Client: What surface does this nanobody cover on its target, a flavodoxin-like domain-containing protein from a Clostridiaceae bacterium?

The target is: MNVKIVYFSKTGHSKKIAEAVGEALSVDVLNIEDKPSLFAVDLLIIVGGIYNGLSAPEVLQFGEKLKPSMTQRAAIITSSAFRKDSQDRLSLTLKSNYIEVMGECIVRGSFAIISMGSPNRKDFDVAIQFTSDIIADIERASPNASGSEA

The starting binder is: QVQLVESGGGLVQPGGSLRLSCAASGFTLNIGIMGWFRQDPGKEREFVAALRWRDGSTAYADSVKGRFTISRDNAKNTLYLQMNNPKPEDTAVYYCARIFAPLSDPSEEYVQYWGQGTQVTVSS

A model of the two together, with the target as the first chain:
Amino acid sequence: MNVKIVYFSKTGHSKKIAEAVGEALSVDVLNIEDKPSLFAVDLLIIVGGIYNGLSAPEVLQFGEKLKPSMTQRAAIITSSAFRKDSQDRLSLTLKSNYIEVMGECIVRGSFAIISMGSPNRKDFDVAIQFTSDIIADIERASPNASGSEA
Amino acid sequence: QVQLVESGGGLVQPGGSLRLSCAASGFTLNIGIMGWFRQDPGKEREFVAALRWRDGSTAYADSVKGRFTISRDNAKNTLYLQMNNPKPEDTAVYYCARIFAPLSDPSEEYVQYWGQGTQVTVSS
């Protein structure tokens, strides 16, 4: 299965989350600012933050350009200081482009508001488990080559 | 259009039983966990029980262990909470939730979708 992670990060939190997931699952991690080329991806994980209650414009613009030939499916990992923030506009944009959105995971403990320090290990574990669950669900539902076990 | 629709709330006598239902639509149940939270007026929402849909494994708050049972019906995409031997302190609004967290830590901060809630009142 061809899985890619893309991120956009102003403060470094989304980058650290993307890198942790990529390392744990051996998946390529690409910066949206590098304008990565995507073709025939089975699952695209989009990692981004919420700034002033909104998705970063860079993430929205990237999502607007996505097509099914680039990726069949997407999932969103959102880094936010506030539980109630979500990337609803990104999700709607992906759906309007005929990309299947598998879900959105919101993590917040990686902001160092209290400690000014390290990301929350629990947020990394949650993001890793979310992505692993999606991969497992796709593999279970994927039509395998019919007749291959005869 | 994700929907979580709770039903089955109402008035129950102490020591009786009640079953809550949560019909889910608009998302795959095999990713993450599903669960129940409850809230008294003026208090924080607290975890009650959770279930990982893919394998049926469960977790419970200590306050309800042995009295409440969480379960699912795959064919109906429905989550249940069986409330046996309810006590007055179980009186609350009960919320169905979709949670992206491990069963070992089904914290409210990782809830993606909430239901509207259903009132359970345990009368004296």
């Amino acid at each position: 299965m061809n899985v890619k992670i893309v991120y956009f990060s102003k403060t470094g939190h989304s980058k650290k989350i993307a890198e942790a997931v990529g390392e744990a699952l051996s998946v390529d991690v690409l910066n949206i600012e590098d304008k990565p080329s995507l073709f025939a991806v089975d699952l695209l994980i989009i990692v981004g933050g919420i700034y002033n209650g909104l998705s970063a414009p860079e993430v929205l613009q990237f999502g607007e350009k996505l097509k099914p030939s680039m990726t069949q499916r997407a999932a969103i990992i959102t880094s936010s200081a506030f539980r109630k923030d979500s990337q609803d506009r990104l999700s709607l944009t992906l759906k309007s482009n005929y990309i299947e959105v598998m879900g959105e995971c919101i993590v917040r403990g990686s902001f160092a508001i209290i400690s000014m320090g390290s990301p929350n290990r629990k947020d990394f574990d949650v993001a890793i488990q979310f992505t692993s669950d999606i991969i497992a669900d796709i593999e279970r539902a994927s039509p395998n080559a019919s007749g291959s076990e005869a | 259009q994700v929907q979580l629709v709770e039903s089955g709330g109402g008035l129950v006598q102490p020591g009786g039983s009640l079953r809550l239902s949560c019909a889910a639509s608009g998302f795959t149940l095999n990713i993450g966990i599903m669960g129940w939270f409850r809230q008294d007026p003026g208090k924080e929402r607290e975890f009650v029980a959770a279930l990982r849909w893919r394998d049926g494994s469960t977790a419970y708050a200590d306050s309800v262990k042995g009295r409440f049972t969480i379960s699912r019906d795959n064919a109906k995409n429905t989550l249940y909470l069986q409330m046996n031997n309810p006590k007055p302190e179980d009186t609350a609004v009960y919320y169905c939730a979709r949670i992206f967290a491990p069963l070992s830590d089904p914290s409210e901060e990782y809830v993606q979708y909430w239901g509207q809630g259903t009132q359970v009142t345990v009368s004296s």

Consultant: Mainly one helix and a neighbouring strand. Numbering each chain sequentially, binder Ile31 and Phe100 meet a hydrophobic patch around target Phe130, bordered by the target's charged Lys122, Asp133, Asp137 and Arg140. All structures and outcomes here are computed, not measured.

Client: How would I31M with E109L change the interaction?

Consultant: They are predicted to weaken it, so the starting design stays. Binder Ile31, in CDR1, rests against target Phe130, Asp133, Ile134 and Asp137, while Glu109, in CDR3, has a backbone hydrogen bond with target Arg83. The variant has no reliable pose, and neither change can be blamed alone.

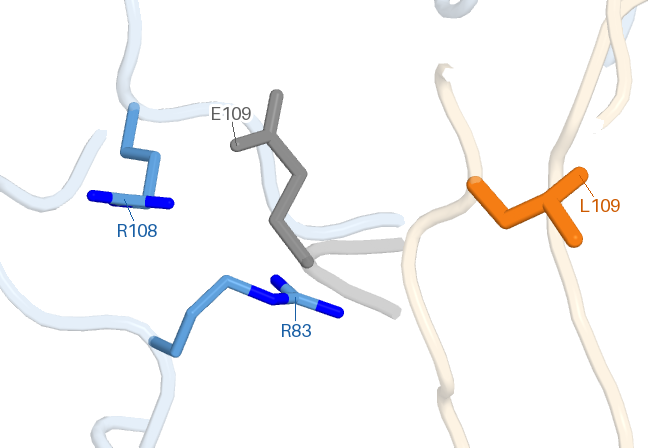
E109L overlaid on the earlier pose near target Arg83 and Arg108, with the old side chain gray, the new orange and target residues blue. Here and below, any dashes link polar atoms that lie close in one sampled model; a bond that most other predictions lack is treated as absent in the text.

Client: If the Y113H variant were made, would it lose grip?

Consultant: No, its predicted grip tightens greatly, making it the best design so far. Neither side chain at this CDR3 position steadily touches the target, but the pose shifts. Binder Phe100 gains target Val126, binder Glu109 replaces Asp105 against target Lys122, at the cost of a salt bridge, and binder Tyr110 moves its hydrogen bond from target Asp123 to Asp125. The benefit is probably indirect, through this reseating.

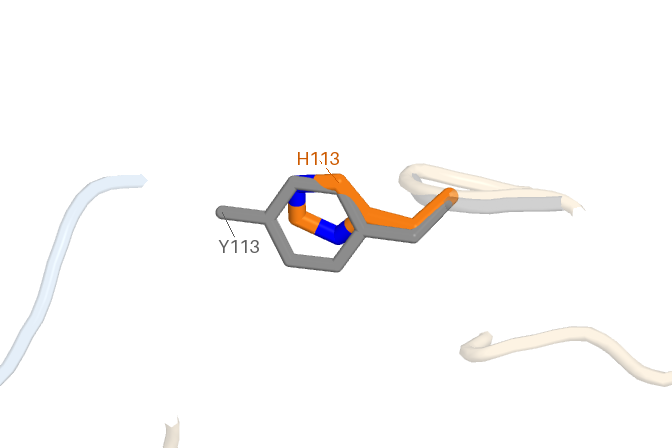
Y113H, with the old binder overlaid on the new pose and no target residue close enough to draw.

Client: Is binding better after F100L and Q112H, or not?

Consultant: It's predicted to be far worse. In CDR3, Phe100 lies against target Cys105, Val126 and Phe130, and Gln112 hydrogen-bonds to the backbone of target Ile106. The variant cannot be placed with confidence. Leucine offers less surface and histidine has different bonding geometry, so either could be responsible.

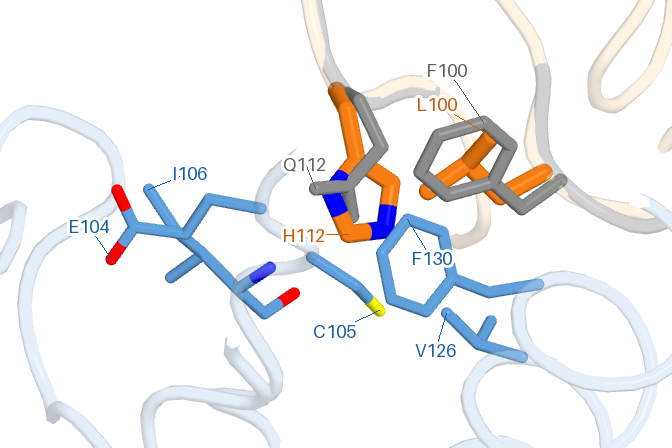
F100L and Q112H overlaid on the earlier pose, with target Glu104, Cys105, Ile106, Val126 and Phe130.

Client: I'm thinking about P102K with E108P. Worth it?

Consultant: Probably, yes. A gain in binding is predicted, and both CDR3 changes carry forward. Binder residue 102 only grazes target Gln129 before and after, and residue 108 has no stable contact either way, so the contacts don't explain the gain.

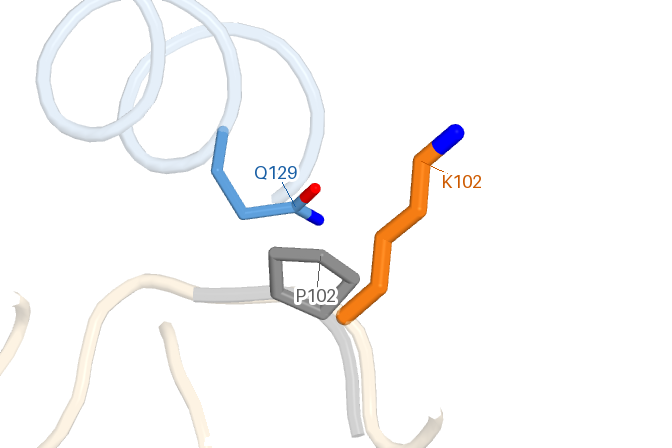
P102K beside target Gln129.

Client: What would I31M with G32L do to the interaction?

Consultant: They would be expected to weaken it greatly. Binder Ile31 now nestles against target Met102, Phe130 and Ile134, and Gly32 bonds through its backbone to target Asp133. No dependable pose remains. Leucine may crowd that close approach, though methionine could also be at fault.

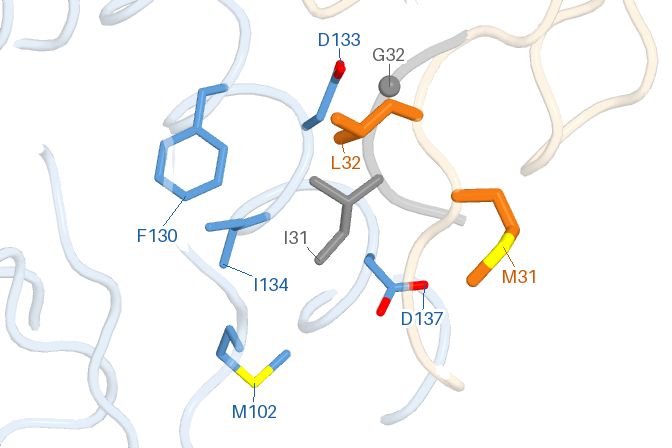
I31M and G32L overlaid on the earlier pose, with target Met102, Phe130, Asp133, Ile134 and Asp137.

Client: Would the binder lose grip with R54N and F100I?

Consultant: Yes, its modelled grip loosens sharply. Arg54, in CDR2, forms a salt bridge with target Asp133 and touches Ala136 and Arg140; asparagine holds no steady contact. The pose differs, with binder Ile100 meeting target Ser91, Lys95 and Val101 instead of the Phe130 patch. The two effects can't be separated.

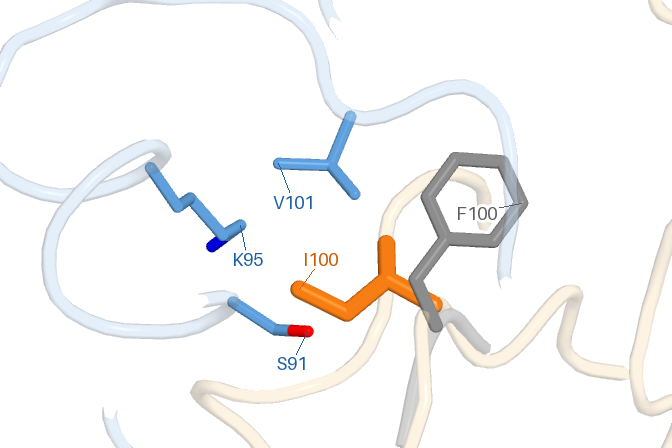
F100I with target Ser91, Lys95 and Val101, the old binder overlaid on the new pose.

Client: Is binding better after I31R alone?

Consultant: No, it's predicted to be far worse, with no trustworthy pose. Acidic residues are nearby, but isoleucine's partners are target Met102, Phe130 and Ile134. A long, charged side chain probably suits that greasy spot poorly.

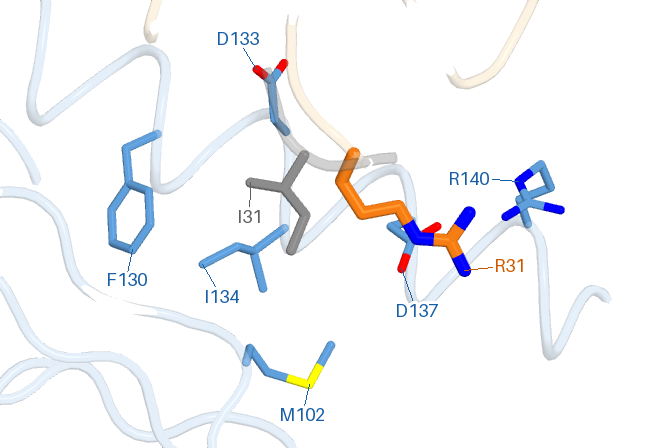
I31R overlaid on the earlier pose, with target Met102, Phe130, Asp133, Ile134, Asp137 and Arg140.

Client: Are I33L and S107R worth making?

Consultant: Probably, yes. Predicted binding improves, giving a new best design so far. Residue 33, in CDR1, has no lasting target contact in either form, and Arg107, in CDR3, gives up serine's hydrogen bond to target Lys122. The contacts leave this gain unexplained.

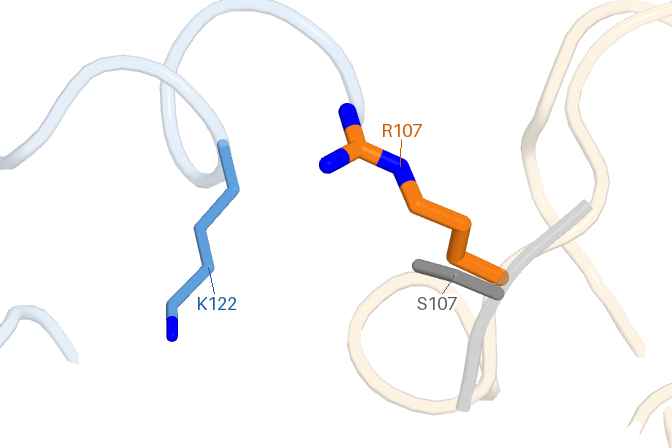
S107R beside target Lys122.

Client: How would I31S affect the interaction?

Consultant: It is predicted to weaken it severely. Binder Ile31 fits against target Phe130, Asp133, Ile134 and Asp137, whereas the serine variant finds no convincing pose. Small, polar serine presumably cannot replace that hydrophobic packing.

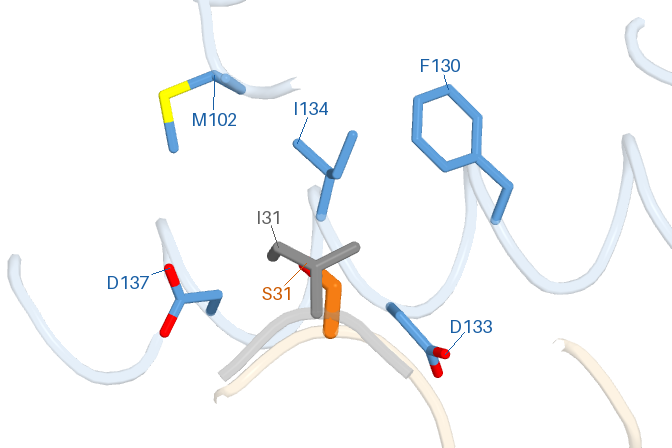
I31S with target Met102, Phe130, Asp133, Ile134 and Asp137.

Client: Would an A101H variant lose grip?

Consultant: Yes, its grip is expected to loosen. Either residue at this CDR3 position merely brushes target Gln129. Binder Gln112 gains packing against target Ile106, but binder Tyr110 loses its hydrogen bond and packing with target Asp125. The bulkier histidine may disturb the loop.

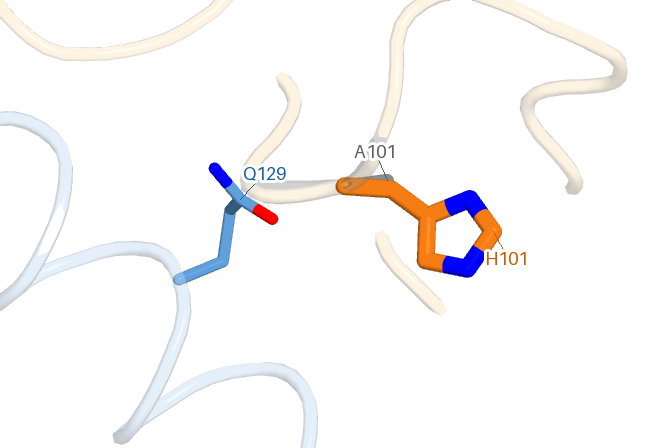
A101H beside target Gln129.

Client: Does binding improve with R54M and F100W, or not?

Consultant: It's computed to be far worse. Binder Met54 keeps arginine's contacts with target Ala136, Asp137 and Arg140, while Trp100 keeps target Val126 and Phe130 but loses Cys105. The larger ring may fit poorly, or the lost charge may matter.

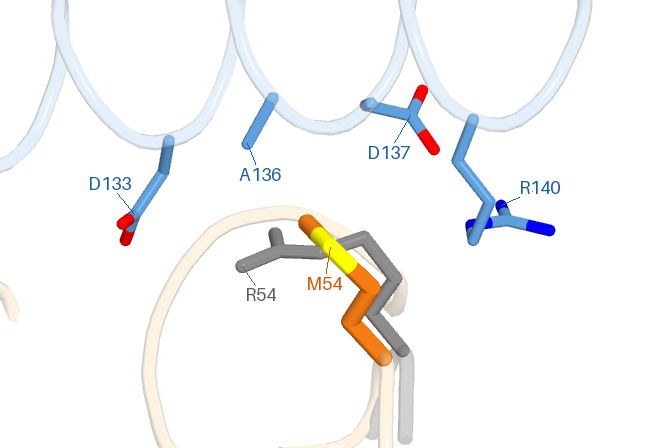
R54M with target Asp133, Ala136, Asp137 and Arg140.

Client: What about R54Q by itself? Worth it?

Consultant: Probably not; binding is predicted to fall. Glutamine removes a positive charge close to target Arg140 and still touches that residue, but loses Ala136 and Asp137. Arginine's reach, and perhaps its attraction to nearby aspartates, seems to outweigh the repulsion.

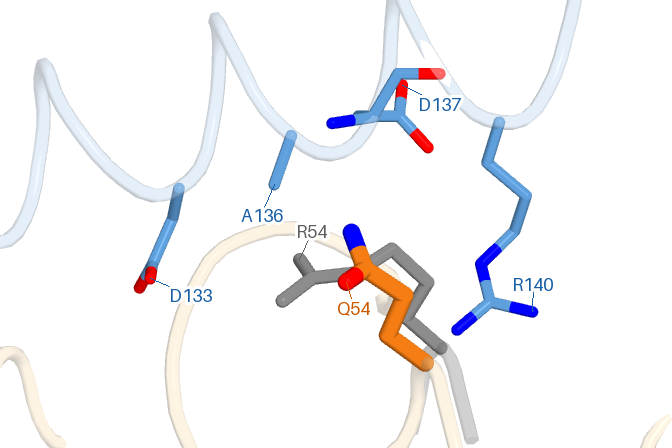
R54Q with target Asp133, Ala136, Asp137 and Arg140.

Client: How would the reversal K102P change things?

Consultant: It would weaken predicted binding, so binder Lys102 stays. This separates it from E108P and suggests that lysine itself helps. Both residues only skim target Gln129, so contacts give no reason; a freer backbone or positive charge near an acidic helix might.

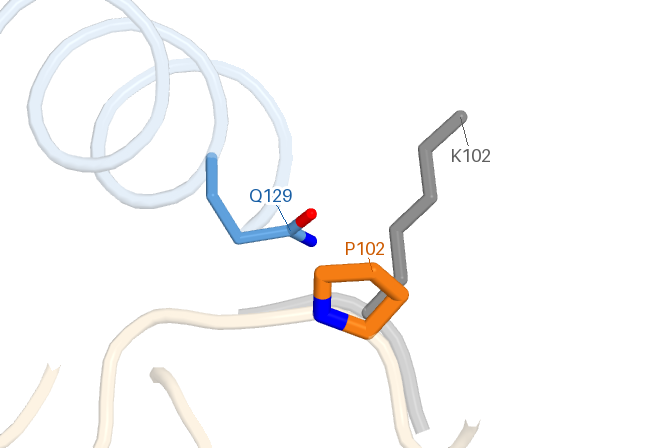
K102P beside target Gln129.

Client: With R98K and E109D, would the binder lose grip?

Consultant: Yes, its computed grip loosens, although binder Asp109 adds a salt bridge to glutamate's packing against target Lys122. Lys98, also in CDR3, loses arginine's faint contact with target Glu104, and binder Asn30 loses its hydrogen bond to target Asp137. A new salt bridge needn't repay losses elsewhere.

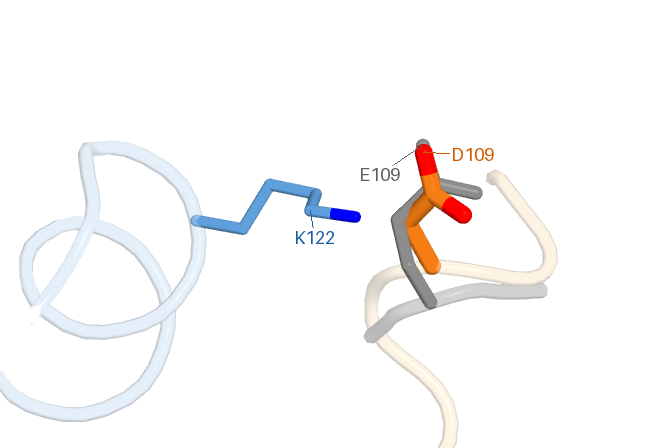
E109D beside target Lys122.

Client: Is binding better after I31F?

Consultant: No, the prediction is far worse. Binder Phe31 keeps target Ile134 and Asp137 and reaches Met102, but loses Phe130 and Asp133. Binder Arg54 also slips off target Ala136. Shape apparently matters here as well as hydrophobicity.

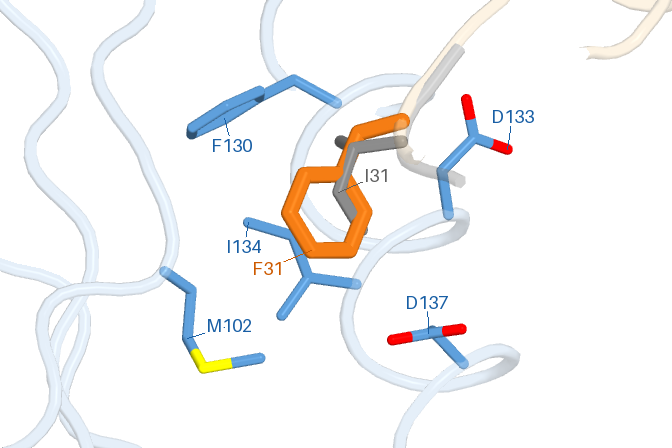
I31F with target Met102, Phe130, Asp133, Ile134 and Asp137.

Client: Which design is best overall?

Consultant: The one carrying I33L, P102K, S107R, E108P and Y113H. It has a confidently modelled interface and is predicted to bind far better than the start.

Its sequence is: QVQLVESGGGLVQPGGSLRLSCAASGFTLNIGLMGWFRQDPGKEREFVAALRWRDGSTAYADSVKGRFTISRDNAKNTLYLQMNNPKPEDTAVYYCARIFAKLSDPRPEYVQHWGQGTQVTVSS

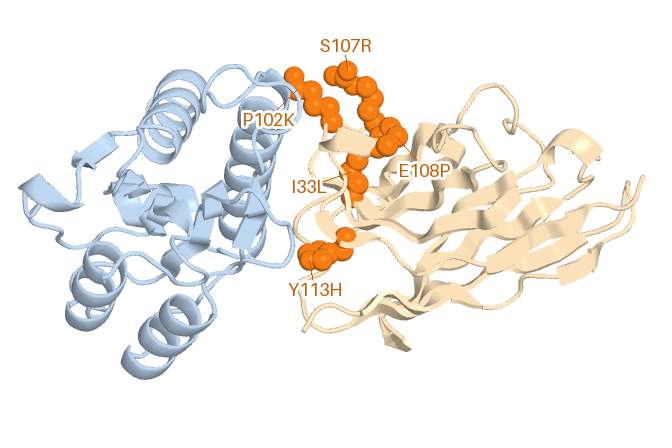
The final complex, with the target pale blue, the binder pale orange and side chains that differ from the start as orange spheres.

Client: So what does this target want from a binder?

Consultant: The predictions favor covering target Phe130 with a compact, branched isoleucine at binder position 31 and probably phenylalanine at 100, though that position never changes alone. They favor long, positive Arg54 against target Ala136, Asp137 and Arg140. Hydrogen bonds surround this core: binder Asn30 to target Asp137, Gly32's backbone to Asp133, Tyr110 to Asp125, and Gln112 to the backbone of Ile106. Binder Glu109 and Tyr110 also cover target Lys122.

Away from the main contacts, the predictions favor binder His113 and Lys102, while Leu33, Arg107 and Pro108 have support only from paired changes. They argue against charged, small polar or aromatic replacements for Ile31, neutral replacements for Arg54, and histidine at 101.